# Reading an acidic, greasy groove: a nanobody against a polyketide cyclase-like protein

Several binder side chains converge on one aspartate in this target. It sits on a helix, close to both a greasy patch and other acidic residues, so a binder here has to satisfy charge and bury oily surface at once.

The target is a polyketide cyclase/dehydrase/lipid transport protein from Pseudonocardiaceae, and the sequence shown may be one domain of it. The binder is a nanobody. Both the structures and the binding outcomes below were computed from predicted interfaces; nothing was measured in a lab.

Target sequence: MSPTQPRPSGPPTGTPEDDPADALLRRIGAQLIAVAPEGWRRIDFTATMATMVEDFALTVVLPDGGTPPVDPPPGIKPDLMDLRHRMYEPGRGTWLSLRLVIDPPGSYVVDFNFDLDPRWDPPVPDVVFQRDFEAYPRDPAHVPGWLRERLAGGAGDGERSPRP

Starting binder: QVQLQESGGGLVQPGGSLRLSCAASGSDAVGTGLGWYRQTPGNQRELVATIKYVRPMKYADSLKGRFTISRENAENTVYLQMNSLKPEDTAIYYCKYRKNHVYGAREPYWGQGTQVTVSS

The two are predicted to dock like this:
Amino acid sequence: MSPTQPRPSGPPTGTPEDDPADALLRRIGAQLIAVAPEGWRRIDFTATMATMVEDFALTVVLPDGGTPPVDPPPGIKPDLMDLRHRMYEPGRGTWLSLRLVIDPPGSYVVDFNFDLDPRWDPPVPDVVFQRDFEAYPRDPAHVPGWLRERLAGGAGDGERSPRP
Amino acid sequence: QVQLQESGGGLVQPGGSLRLSCAASGSDAVGTGLGWYRQTPGNQRELVATIKYVRPMKYADSLKGRFTISRENAENTVYLQMNSLKPEDTAIYYCKYRKNHVYGAREPYWGQGTQVTVSS
């Protein structure tokens, strides 16, 4: 049921080469599969990251709908840090969170958040975002309003500003 | 198995605009490696634009600024907005899809193509 589709004509020029970010995603996926209980039906992994902080959540769903406790694999953080670096585009920053969903035997979907406030709970200090901005700068046109406020906030103030 | 459906082609006058769409369906249809290519008679297909996730990654240099590739969040549909069209843009436009798989078996899929004709 998986017929090979012939191309209508000769191969295109300028075909994208293997991307190091794709290789990292595959390596991350393999690590997640390796810690999943046998028979898993779905792996749902989220990472919220800045240079100084991270928050990982891993859910593995079994065929009966059960979600046994599974810890993220120990090697996942270095690969995610490298992924943030490789996806950095000068003047546009890098991603702040991702969601990676894997279905058997290994197909996956990944969504990246580049611009929305990740909304750490509890909140992280402004310096976290200031340091991340130093590592992965953005041109003013690509700085979201919430990030602009965090970058301009008082040094060392970890409390969020009162606002609507 | 992935099925690709291009739409949005047609006849347009120079300076006009068209919006192409490519919808992916079938098992393993969700993926990140989508792109647009075009082909004129007697020539090989050439890259027009690629998108990775929701961020445009590459455009052919000669098309920069006139064409925009886009994708809505987690959607299996990719769009190519073509503005300021010229007769030299006349071609069959194909979308290309690459599914994401942890173990590296990534077969490319091609759409059937949609004709874009720009005539004076």

Residues are numbered sequentially along each chain as shown, not by an antibody scheme.

That aspartate is the target's D22. In the starting model, the binder's K52 (CDR2) formed salt bridges with D22 and D19, Y53 (CDR2) hydrogen-bonded to D22, and R106 (CDR3) formed salt bridges with D22 and D18. Beside this acidic cluster, the tip of CDR3 lay against a target helix (G29, A30, I33) and a strand (G106 to Y108). Each variant below was built on the best design so far, called the running best.

## 1. Y53T

Y53 sat in CDR2, hydrogen-bonded to the target's D22 and packed against L25, M87, V110 and F112. This mutation replaced it with threonine.

Per the computed ranking, Y53T appeared to compromise binding, so the starting design stayed the running best. The variant could not be placed confidently on the target, which leaves no new contacts to read. A likely reason is size: threonine is too small to cover the greasy patch that tyrosine filled.

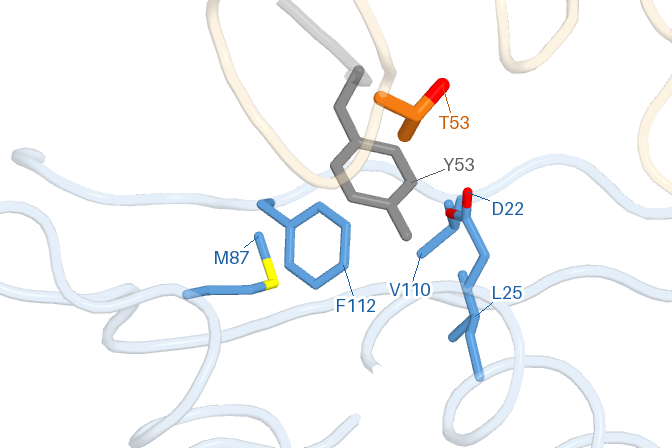
Y53T in close-up, with the old side chain gray, the new one orange, and target residues D22, L25, M87, V110 and F112 blue. In every panel, a dashed line is a polar contact in that particular model; the description keeps to bonds found in a majority of the models.

## 2. K52R + Y53S + H101P

K52 held salt bridges to the target's D19 and D22, and Y53 had the contacts just described. H101, in CDR3, packed on P105, G106 and S107.

This variant's predicted engagement with the target likely faded, and by a large margin; it was not carried forward. The model gave no trustworthy placement. With the mutations made together, the drop cannot be assigned to any one of them.

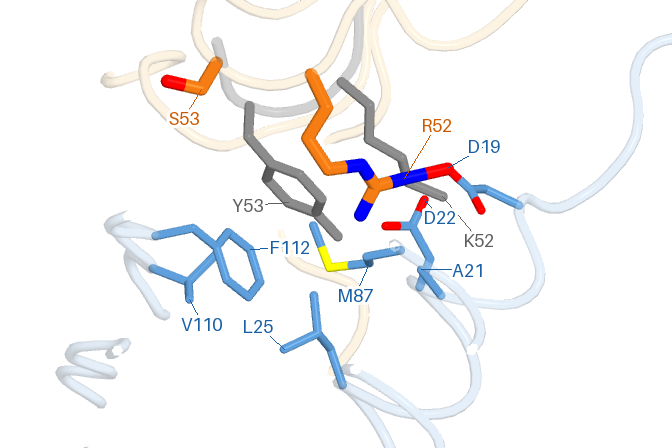
K52R and Y53S in close-up, with target residues D19, A21, D22, L25, M87, V110 and F112.

## 3. H101Y

Here H101 changed alone, to tyrosine, starting from the same packing on the target's P105, G106 and S107.

The H101Y change was predicted to be roughly neutral for binding, and the running best stayed as it was. Y101 kept its packing on S107 but no longer packed on P105 or G106. Perhaps the larger aromatic ring made up for the narrower set of contacts.

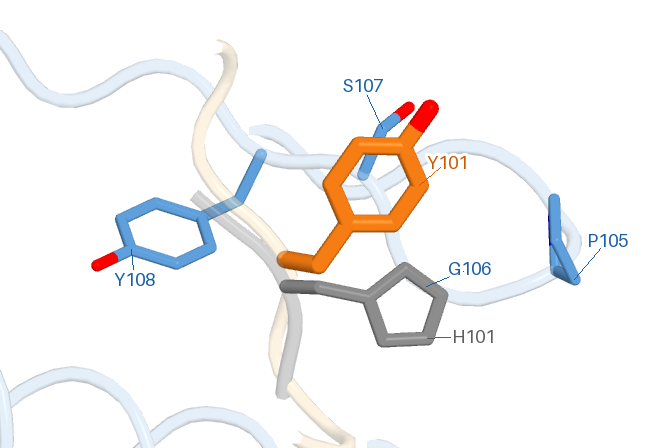
H101Y in close-up, with target residues P105, G106, S107 and Y108.

## 4. Y53S + H101P + V102L

Y53 and H101 were as in the starting design. V102, their CDR3 companion here, packed on the target's G29, A30, I33, G106 and Y108, and its backbone paired with that of G106.

Basically, the combination pushed predicted binding sharply downward, and the starting design remained the running best. Again the variant had no dependable placement, so the model cannot show which mutation did the damage.

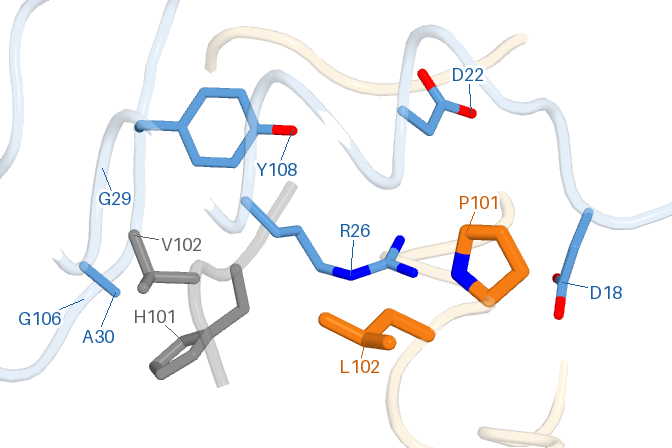
V102L and H101P in close-up, laid onto the earlier design's pose, with target residues D18, D22, R26, G29, A30, G106 and Y108.

## 5. K52R + N100S + H101P

K52 and H101 had their original contacts. N100, in CDR3, packed on the target's Y108 and shared a backbone-to-backbone hydrogen bond with it.

The binder with these mutations was a much weaker predicted hit than the running best, and it was dropped. Its position on the target was uncertain too. K52R preserves the positive charge, but this set cannot tell us whether arginine itself was acceptable.

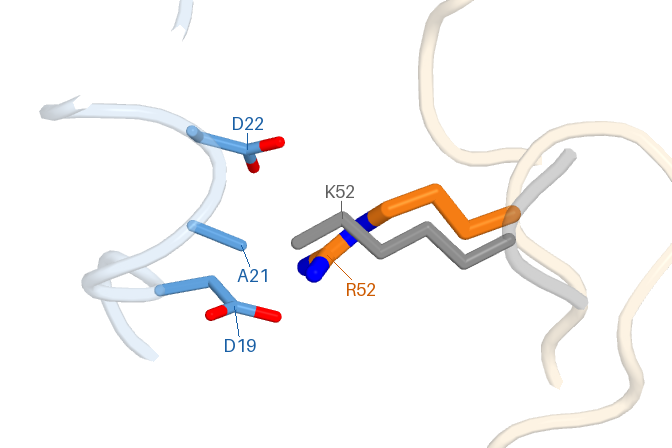
K52R in close-up, laid onto the earlier design's pose, with target residues D19, A21 and D22.

## 6. R106Q

R106, in CDR3, formed salt bridges with the target's D18 and D22, but it also sat near the like-charged R26. Glutamine removed the charge.

Per the computed ranking, R106Q appeared to be about neutral, and the starting design was kept. Q106 only grazed E17, D18 and R26, and the binder's R45 stopped packing on P12. One plausible reading is that losing the attraction to the aspartates was offset by losing the repulsion from R26.

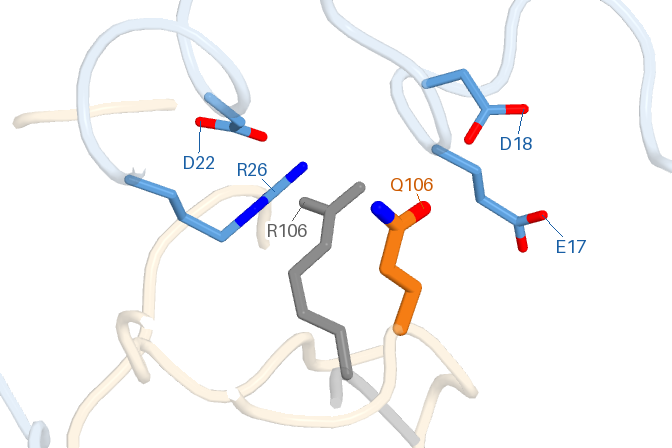
R106Q in close-up, with target residues E17, D18, D22 and R26.

## 7. V102H

V102 changed alone this time, to histidine. It had been packed among the target's G29, A30, I33, G106 and Y108, with its backbone paired to G106.

The V102H variant's predicted engagement likely faded badly, and the running best was unchanged. No reliable placement emerged. Histidine is larger and more polar than valine, which probably suits this mostly nonpolar spot poorly.

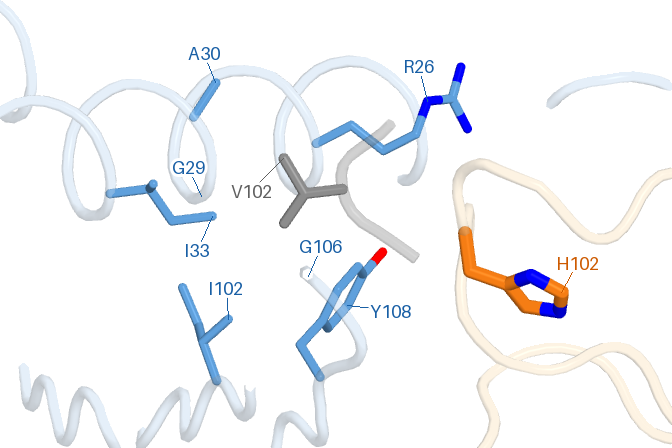
V102H in close-up, laid onto the earlier design's pose, with target residues R26, G29, A30, I33, I102, G106 and Y108.

## 8. V30N + P56S + N100F

V30, in CDR1, lightly brushed the target's Y108 and V109. P56, in CDR2, had no steady contact. N100 packed on Y108 and paired with its backbone.

Together, these changes were predicted to help binding, and this variant became the running best. S56 hydrogen-bonded to D19, F100 kept both of N100's interactions with Y108, and N30 still brushed V109. The whole pose shifted: K52's side chain gained a hydrogen bond to the backbone of E17 while losing its salt bridge with D19, and R106 lost its salt bridge with D22. The gain belongs to the set, since no mutation was tested alone.

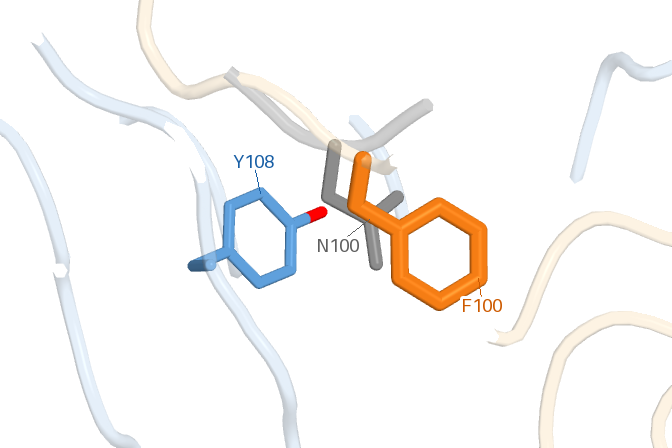
N100F in close-up, with target residue Y108.

## 9. H101P

On this new background, H101 was changed alone to proline. It lay against the target's P105, G106 and S107.

Basically, H101P pushed predicted binding sharply downward, so the previous variant remained the running best. It could not be placed confidently either. Proline is rigid, and probably disturbed a loop whose neighbors, F100 and V102, bond to the target through their backbones. That makes H101P a likely contributor to the earlier combinations that carried it, though it does not clear their other mutations.

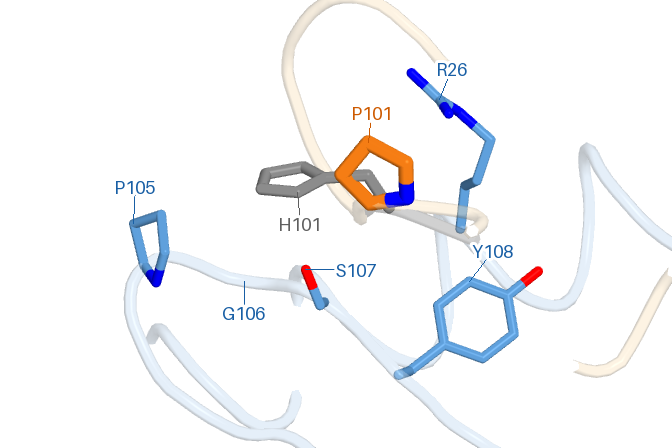
H101P in close-up, with target residues R26, P105, G106, S107 and Y108.

## 10. A29F

A29, in CDR1, made no steady contact with the target. Phenylalanine gave it a large aromatic side chain.

The binder with A29F was a stronger predicted hit than the running best, and took its place. Yet F29 did not settle against the target either. Elsewhere, H101's backbone gained a hydrogen bond to R26, while R55's side chain lost one to the backbone of G93 and K99 stopped packing on S107. These mixed changes do not explain the gain.

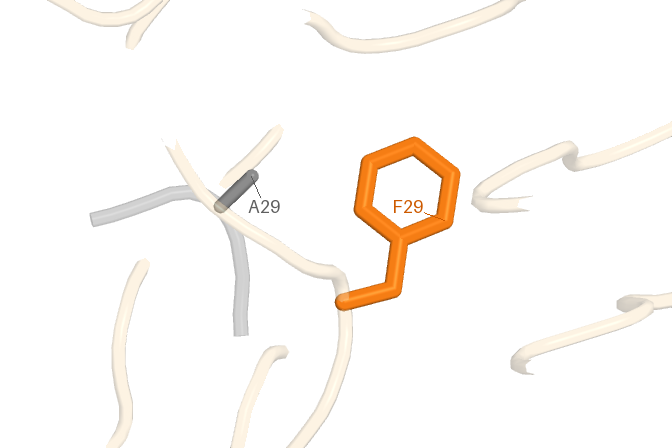
A29F in close-up, with the old binder laid onto the new pose and no target residue close enough to be drawn.

## 11. Y53W

In the shifted pose, Y53 packed on the target's D19, A21, L25, V110 and F112 and hydrogen-bonded to D22 and Y108. Tryptophan replaced it.

Per the computed ranking, Y53W appeared to boost binding, and it was carried forward as the running best. W53 gave up the hydrogen bonds but packed on L25, M87, V110 and F112. K52 regained its salt bridge with D19, and R55 gained one with E89. Tryptophan's broad aromatic surface likely suits this greasy patch.

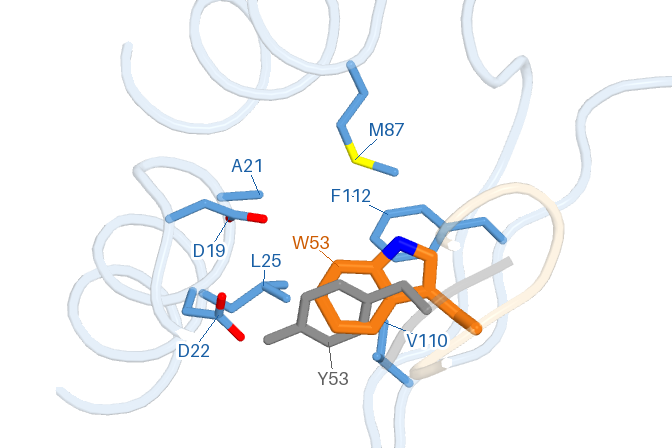
Y53W in close-up, with target residues D19, A21, D22, L25, M87, V110 and F112.

## 12. G31Y

G31, in CDR1, just skimmed the target's Y108 and V109. Tyrosine put a bulky side chain there.

The G31Y variant's predicted engagement likely faded, by a large margin, and it was left behind. Strikingly, Y31 hydrogen-bonded to D103 and packed on Y108 and V109, so the contacts do not explain the loss.

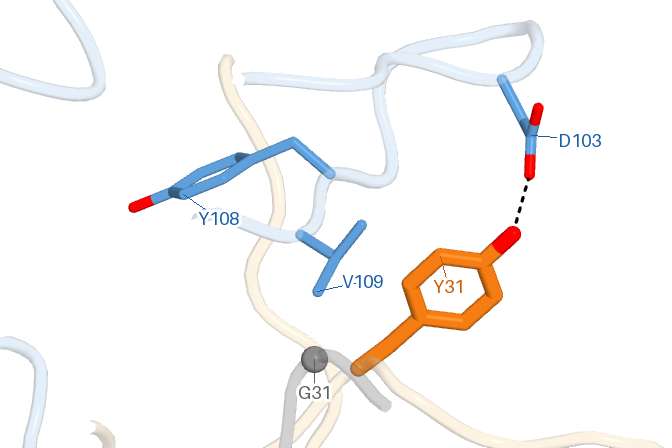
G31Y in close-up, with target residues D103, Y108 and V109.

## 13. Y103L

Y103, in CDR3, packed on the target's I33. Leucine kept the position greasy but removed the aromatic ring.

The Y103L change was predicted to be about neutral for binding, and the running best stood. L103 held no steady contact and the pose shifted, suggesting that the tyrosine's packing added little.

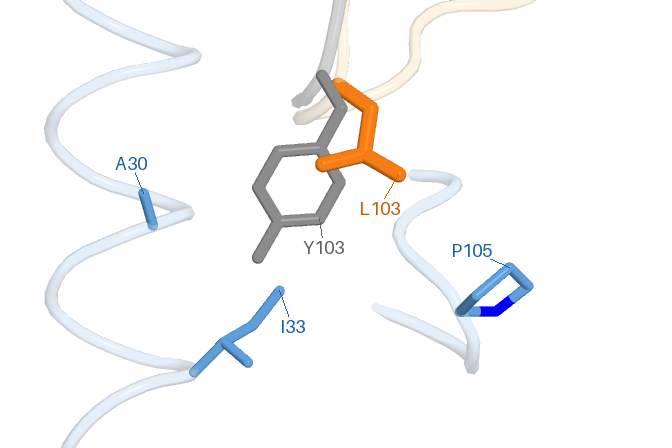
Y103L in close-up, with target residues A30, I33 and P105.

## 14. K52V

K52 formed salt bridges with the target's D19 and D22, packed on D22, and hydrogen-bonded through its side chain to the backbone of E17. Valine replaced it.

Basically, K52V pushed predicted binding sharply downward, and it was discarded. V52 had no steady contact, the pose shifted, and the binder's K96 lost its salt bridge with E17. An uncharged side chain cannot answer the aspartates, which is the likely cause.

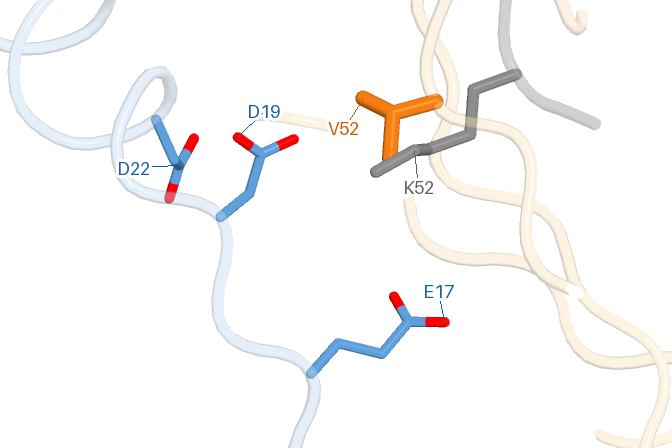
K52V in close-up, with target residues E17, D19 and D22.

## 15. G31Y + V102L + A105P

G31 skimmed Y108 and V109. V102 packed on the target's G29, A30, I33, I102 and G106, with its backbone paired to G106. A105, in CDR3, brushed T13 and T15.

The binder with this trio was a much weaker predicted hit than the running best, and was not adopted. L102 kept the backbone pairing and much of the packing, while R55 lost its salt bridge with E89. G31Y had fared just as badly alone, so this result says little about V102L or A105P.

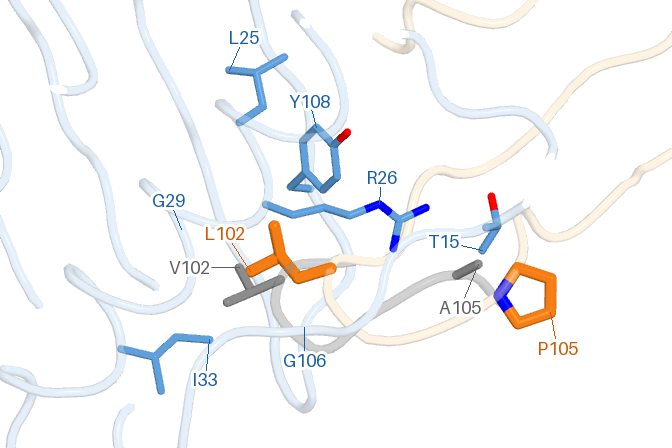
V102L and A105P in close-up, with target residues T15, L25, R26, G29, I33, G106 and Y108.

## The overall best

The best design was the Y53W variant, which also carries V30N, P56S, N100F and A29F. It was predicted to bind far better than the starting design, with a confidently modelled interface.

Final binder: QVQLQESGGGLVQPGGSLRLSCAASGSDFNGTGLGWYRQTPGNQRELVATIKWVRSMKYADSLKGRFTISRENAENTVYLQMNSLKPEDTAIYYCKYRKFHVYGAREPYWGQGTQVTVSS

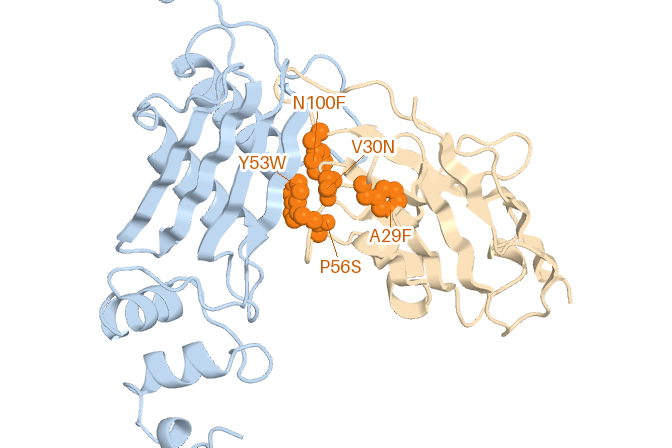
The whole final complex, with the target pale blue, the binder pale orange, and side chains that differ from the start shown as orange spheres.

## What this target wants from a binder

The predictions favor a positive charge at binder position 52, facing the target's D19 and D22. Lysine served there and valine failed; arginine appeared only alongside H101P, so it remains open. Next door, position 53 favors a broad aromatic side chain over L25, M87, V110 and F112: tryptophan ranked above tyrosine, and threonine below it.

In CDR3, position 102 favors a compact, greasy residue against G29, A30, I33 and G106. Histidine fared badly there, while leucine was never isolated. Position 101 tolerated histidine or tyrosine, but proline is best avoided. Positions 103 and 106 looked more forgiving, since leucine and glutamine there changed little.

In CDR1, the predictions favor keeping G31 small, even though a tyrosine there found new partners. Phenylalanine at position 29 helped without touching the target. N30, S56 and F100 helped as a group, and their separate shares are unknown.